The surface this nanobody covers is almost entirely helical, with exposed hydrophobic side chains set among glutamines, asparagines and a few charged residues. It belongs to a MarR family transcription regulator from Lactobacillaceae, and the sequence used may be just one domain of that protein.

Target: MKSSLTALAETAKLQTAMLKKITKAQGITVAEWQLLIQLAAGANTQEKLATAMQLDTSTLSRQLASLVKKERLSKEAIGRDRRQLVYTVTPAGTAALTKINADYQQFEAEVFDKWPQDEQNLLRILLNRLNKSVSRILEP

Starting nanobody: QLQLVESGGGLVQAGGSMRLSCAASGTIAFFEMGWHRQAPGKQRELVAKIYGTSTEYDDSVKGRFTISRDNTKNTVYLQMNSLKVEDTAVYYCAAGIFPVPGGEYWGQGTQVTVSS

Residues are numbered sequentially along each chain, not by an antibody scheme. All structures and effects on binding here are computed rather than measured, and reflect how a model judges the interface. Each round makes one change to the best design so far, called the reference.

We begin in the binder's CDR3, where Val100 rests against the target's Trp33 and Gln34. How does p.Val100Thr fare compared with the reference?

Prediction: About equally, so valine stays. Threonine only grazes those residues, and some contacts elsewhere drop away. Its similar branched shape may make it an adequate stand-in.

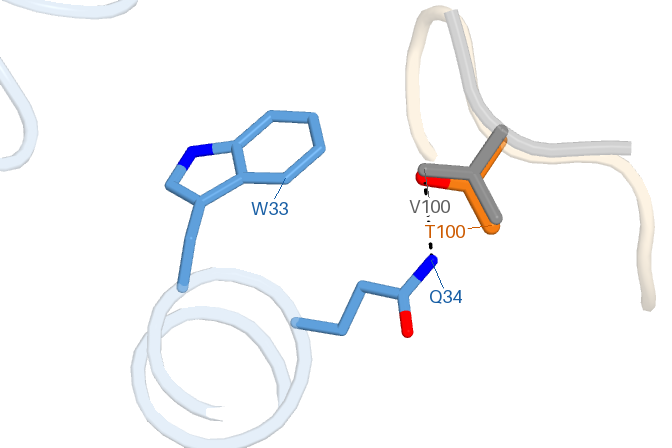
The p.Val100Thr change beside the target's Trp33 and Gln34, with the old side chain in gray, the new one in orange and target residues in blue. Dashes in these pictures mark polar contacts in a single prediction; the text counts only contacts that most of the models share.

In CDR1, Thr27 sits against the target's Ala40. Does p.Thr27Glu favor or disfavor binding?

Prediction: It does neither, and the reference stands. Glutamate brushes the target's Ala40 and Ala41, whose methyl side chains offer its charge no partner.

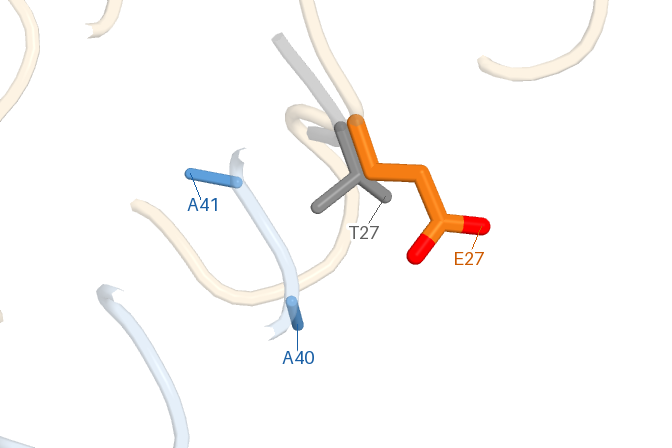
The p.Thr27Glu change with the target's Ala40 and Ala41.

True or false: p.Thr27Ile, which puts a hydrophobic side chain at that same Ala40 contact, would outperform the reference?

Prediction: False, the two would tie, and threonine remains. Isoleucine makes a backbone-to-backbone hydrogen bond with the target's Ala40, an interaction that needs no particular side chain.

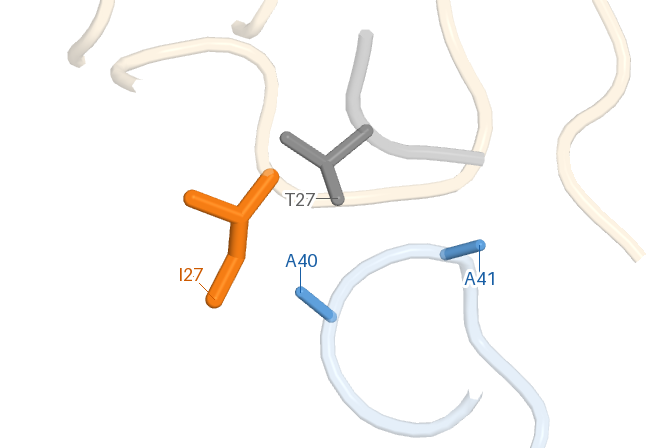
The p.Thr27Ile change with the target's Ala40 and Ala41.

Lys49 in CDR2 lies close to another positive charge, the target's Arg124. Is binding enhanced by p.Lys49Gly?

Prediction: No, it is essentially unaltered, so lysine stays. Glycine removes the like-charge pairing and has no stable contact with the target, while contacts elsewhere are both gained and lost. The repulsion may be mild, or its relief may be offset by those shifts.

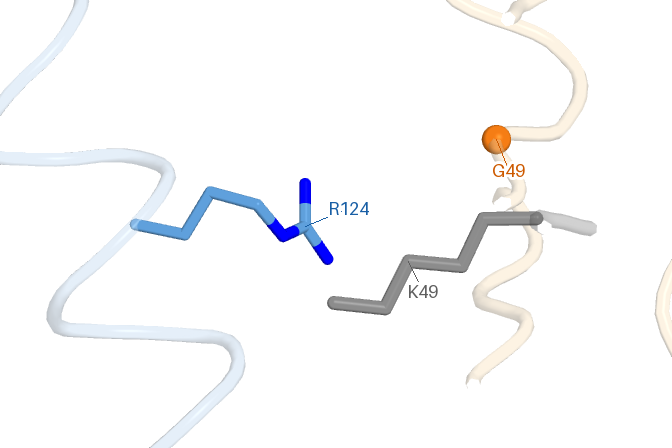
The p.Lys49Gly change with the target's Arg124.

Ile97 in CDR3 lies against the target's Trp33 and Ile37. Suppose p.Ile97Gln is introduced: what happens to binding?

Prediction: It likely improves, and this variant becomes the reference. Glutamine settles against the target's Gln34 and hydrogen-bonds to its backbone and side chain. An amide can both donate and accept hydrogen bonds, which isoleucine's side chain cannot, and that probably explains the gain. CDR1 adjusts too: Thr27 gains a hydrogen bond to the backbone of the target's Ala40, and Phe30 trades the target's Ala40 and Thr94 for Ile37.

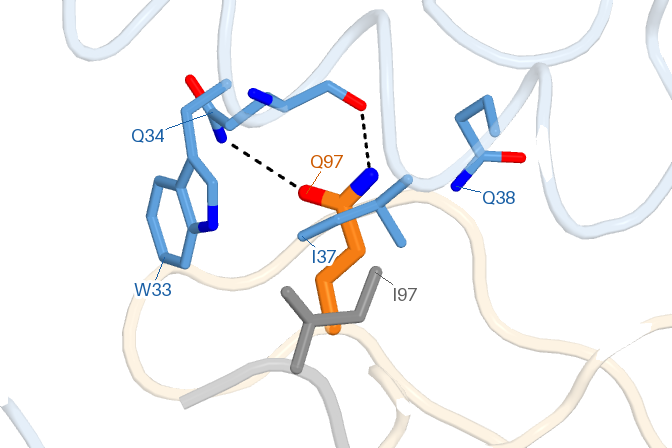
The p.Ile97Gln change with the target's Trp33, Gln34, Ile37 and Gln38.

The binder's Phe30 now nestles among the target's Ile37, Leu97 and Thr98. Which way does affinity move with p.Phe30His?

Prediction: Sharply downward, so phenylalanine is kept. The variant cannot be placed reliably on the target, leaving no new contacts to inspect. A smaller, more polar ring plausibly makes a poor match for this largely hydrophobic patch.

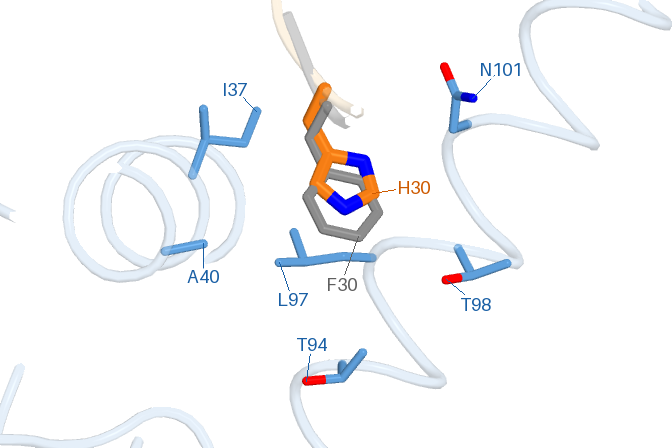
The p.Phe30His change among target residues including Ile37, Leu97 and Thr98.

Back in CDR3, Gln97 is hydrogen-bonded to the target's Gln34. How does p.Gln97His compare with the reference?

Prediction: It fares worse, and glutamine stays. The modelled complex is too uncertain to show what histidine touches. Its ring can form hydrogen bonds, but perhaps not with the geometry available to a flexible amide.

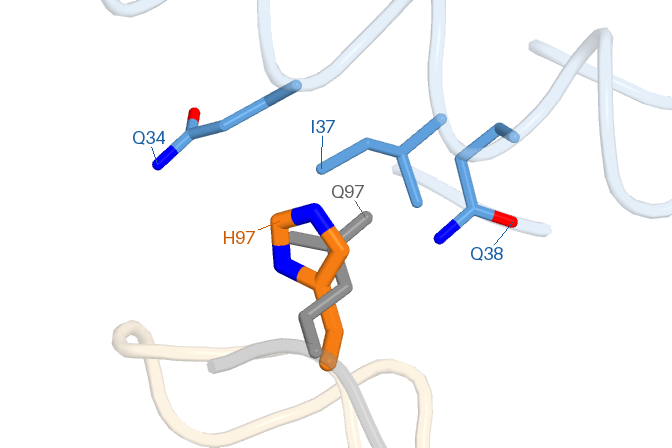
The p.Gln97His change with the target's Gln34, Ile37 and Gln38.

With p.Gln97Tyr, a large aromatic side chain replaces that same partner of the target's Gln34. Does this help or hinder binding?

Prediction: It hinders binding and is set aside. Again, no dependable arrangement of the complex emerges. As with histidine, a rigid ring may be unable to put its polar group where glutamine does.

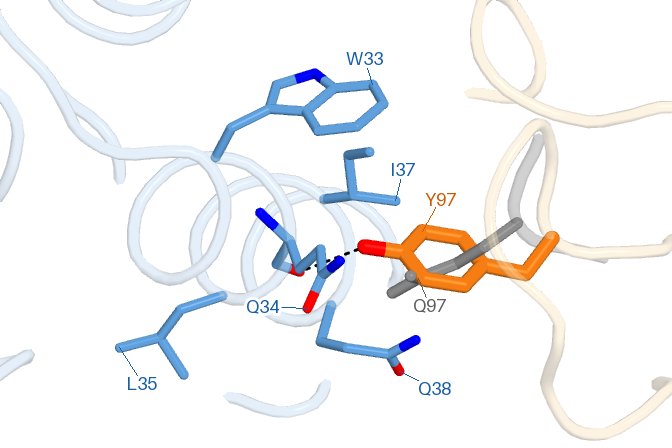
The p.Gln97Tyr change with the target's Trp33, Gln34, Leu35, Ile37 and Gln38.

The binder's Thr27 touches the target's Ala40 and hydrogen-bonds to its backbone. True or false: p.Thr27Met would beat the reference?

Prediction: False, they would be about level, so the reference holds. Methionine also lies against Ala40 and bonds to it backbone to backbone. Together with the glutamate and isoleucine results, this suggests that side-chain identity matters little here.

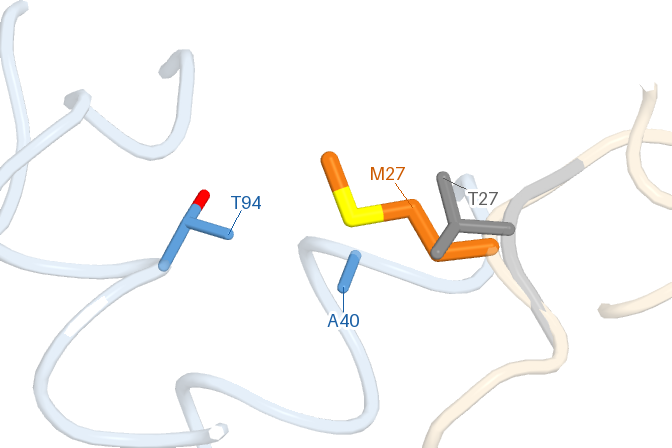
The p.Thr27Met change with the target's Ala40 and Thr94.

In the current reference, Tyr57 of CDR2 hydrogen-bonds through its backbone to the target's Arg124. Does p.Tyr57Val strengthen binding?

Prediction: No, binding is much the same, and tyrosine remains. Valine has no persistent contact with the target, so the lost backbone bond seems to contribute little.

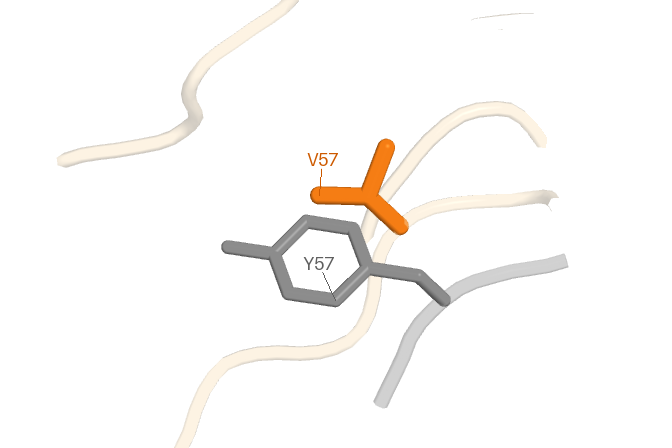
The p.Tyr57Val change, with no target residue close enough to be drawn.

Suppose that tyrosine, with its backbone link to the target's Arg124, gives way to a flexible polar residue through p.Tyr57Gln. What happens to binding?

Prediction: Probably very little, and the change is not kept. Glutamine also lacks a lasting target contact. A tie with such different replacements suggests that the position is peripheral.

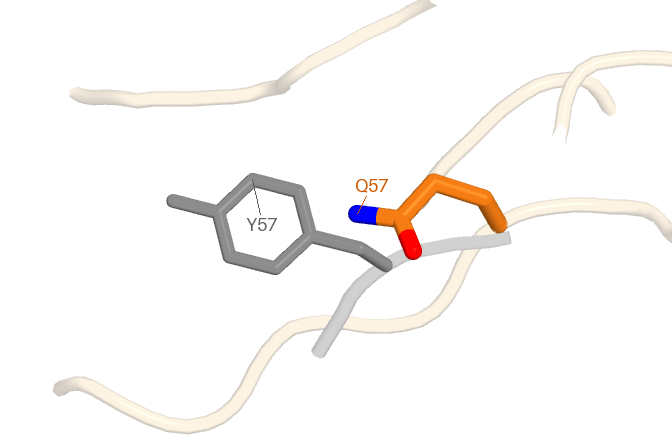
The p.Tyr57Gln change, with no target residue near enough to appear.

Phe31 in CDR1 leans on the target's Ile37 and Ala41. In which direction does p.Phe31Met move affinity?

Prediction: Upward, and Met31 joins Gln97 in the reference. Methionine keeps the Ile37 contact but not the one with Ala41, and the binder's Phe30 also lets go of Ile37. These losses do not explain the gain, though a flexible hydrophobic chain may fit here more comfortably than a ring.

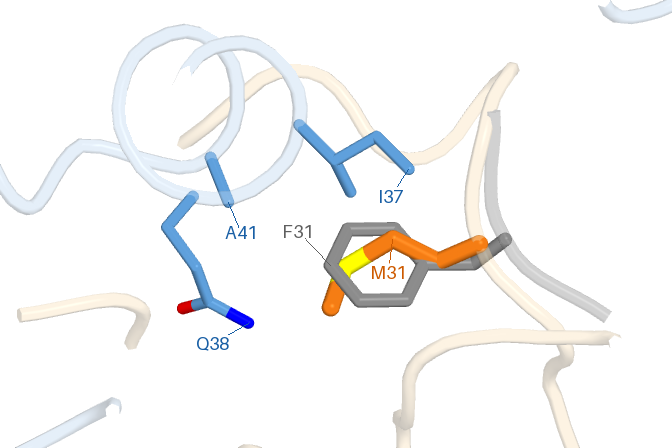
The p.Phe31Met change with the target's Ile37, Gln38 and Ala41.

Phe98 in CDR3 sits against the target's Tyr104. How does p.Phe98Tyr measure up to the reference?

Prediction: It fares better and is carried forward. Tyrosine retains the Tyr104 contact while also touching and hydrogen-bonding to the target's Glu108. The likely advantage is that the added hydroxyl finds a carboxylate partner at no cost to the ring's packing. Elsewhere, the backbone of the binder's Thr53 bonds to the target's Gln105 and Gln97 reaches the target's Ile37, while the binder's Pro99 loses touch with the target's Trp33.

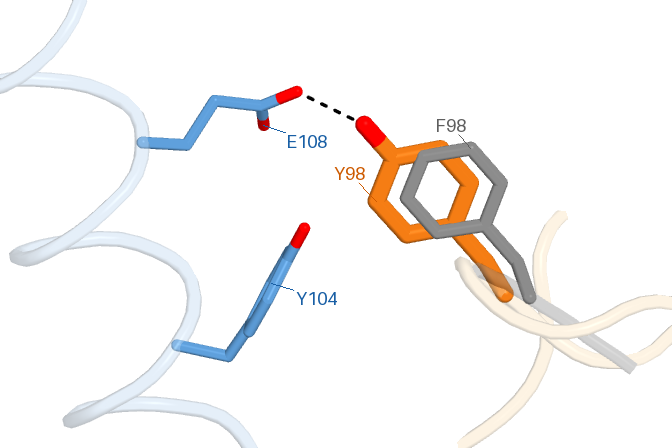
The p.Phe98Tyr change with the target's Tyr104 and Glu108.

Thr53, with that backbone hydrogen bond to the target's Gln105, belongs to CDR2. Does p.Thr53His favor or disfavor binding?

Prediction: Neither, so threonine stays. Histidine makes the same bond, presumably because it depends on the main chain rather than the side chain.

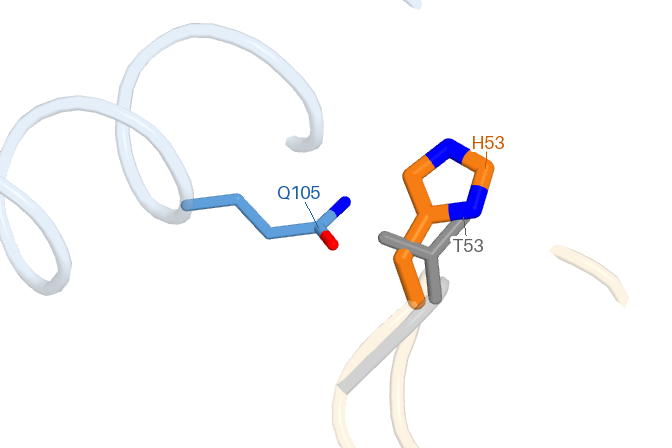
The p.Thr53His change with the target's Gln105.

The binder's Gln97 now touches the target's Ile37 as well as bonding to Gln34. True or false: restoring the original residue with p.Gln97Ile would outperform the reference?

Prediction: False, it would underperform, and glutamine is retained. Isoleucine touches the target's Trp33, Gln34, Ile37 and Gln38, but the hydrogen bonds to Gln34 vanish, as does the bond from the binder's Thr53 to Gln105. Broader packing apparently cannot replace well-placed polar contacts here.

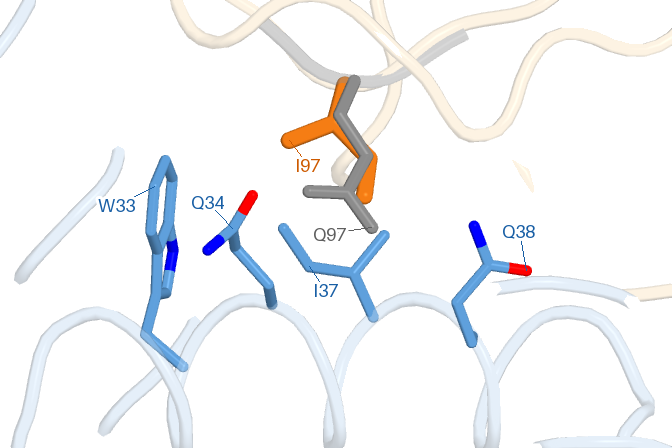
The p.Gln97Ile change with the target's Trp33, Gln34, Ile37 and Gln38.

The best design overall is p.Phe31Met + p.Ile97Gln + p.Phe98Tyr. It is predicted to bind far better than the starting nanobody, with moderate confidence in the modelled interface.

Final nanobody: QLQLVESGGGLVQAGGSMRLSCAASGTIAFMEMGWHRQAPGKQRELVAKIYGTSTEYDDSVKGRFTISRDNTKNTVYLQMNSLKVEDTAVYYCAAGQYPVPGGEYWGQGTQVTVSS

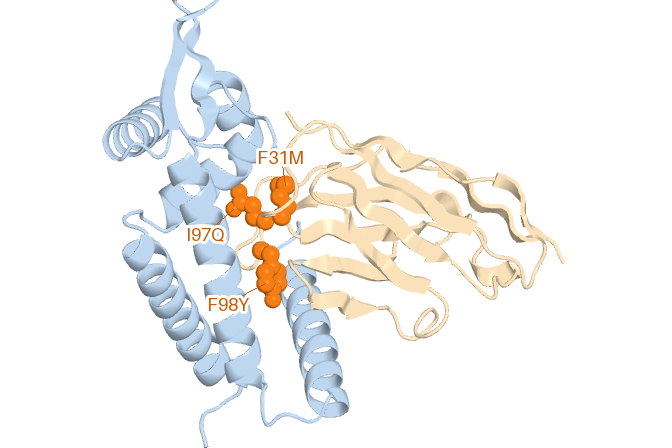
The whole final complex, with the target in pale blue, the binder in pale orange and the side chains that differ from the start as orange spheres.

What does this target want from a binder? In CDR1, the predictions favor hydrophobic side chains: phenylalanine at position 30 against the target's Leu97 and Thr98, and methionine at 31 against Ile37 and, in the final model, Ala41. In CDR3 they favor side chains that both pack and hydrogen-bond: glutamine at 97 for the target's Gln34, and tyrosine at 98 for its Tyr104 and Glu108.

Other binder residues support the modelled interface, though their preferences are untested. Tyr51 hydrogen-bonds to the target's Asn101 and Tyr105 to its Gln38, Glu56 forms a salt bridge with its Arg124, and Pro99 rests on its Leu19 and Tyr104.

The changes tried at binder positions 27, 49, 53, 57 and 100 make little predicted difference. The ones to avoid, according to the predictions, are histidine, tyrosine or isoleucine in place of Gln97 and, above all, histidine in place of Phe30.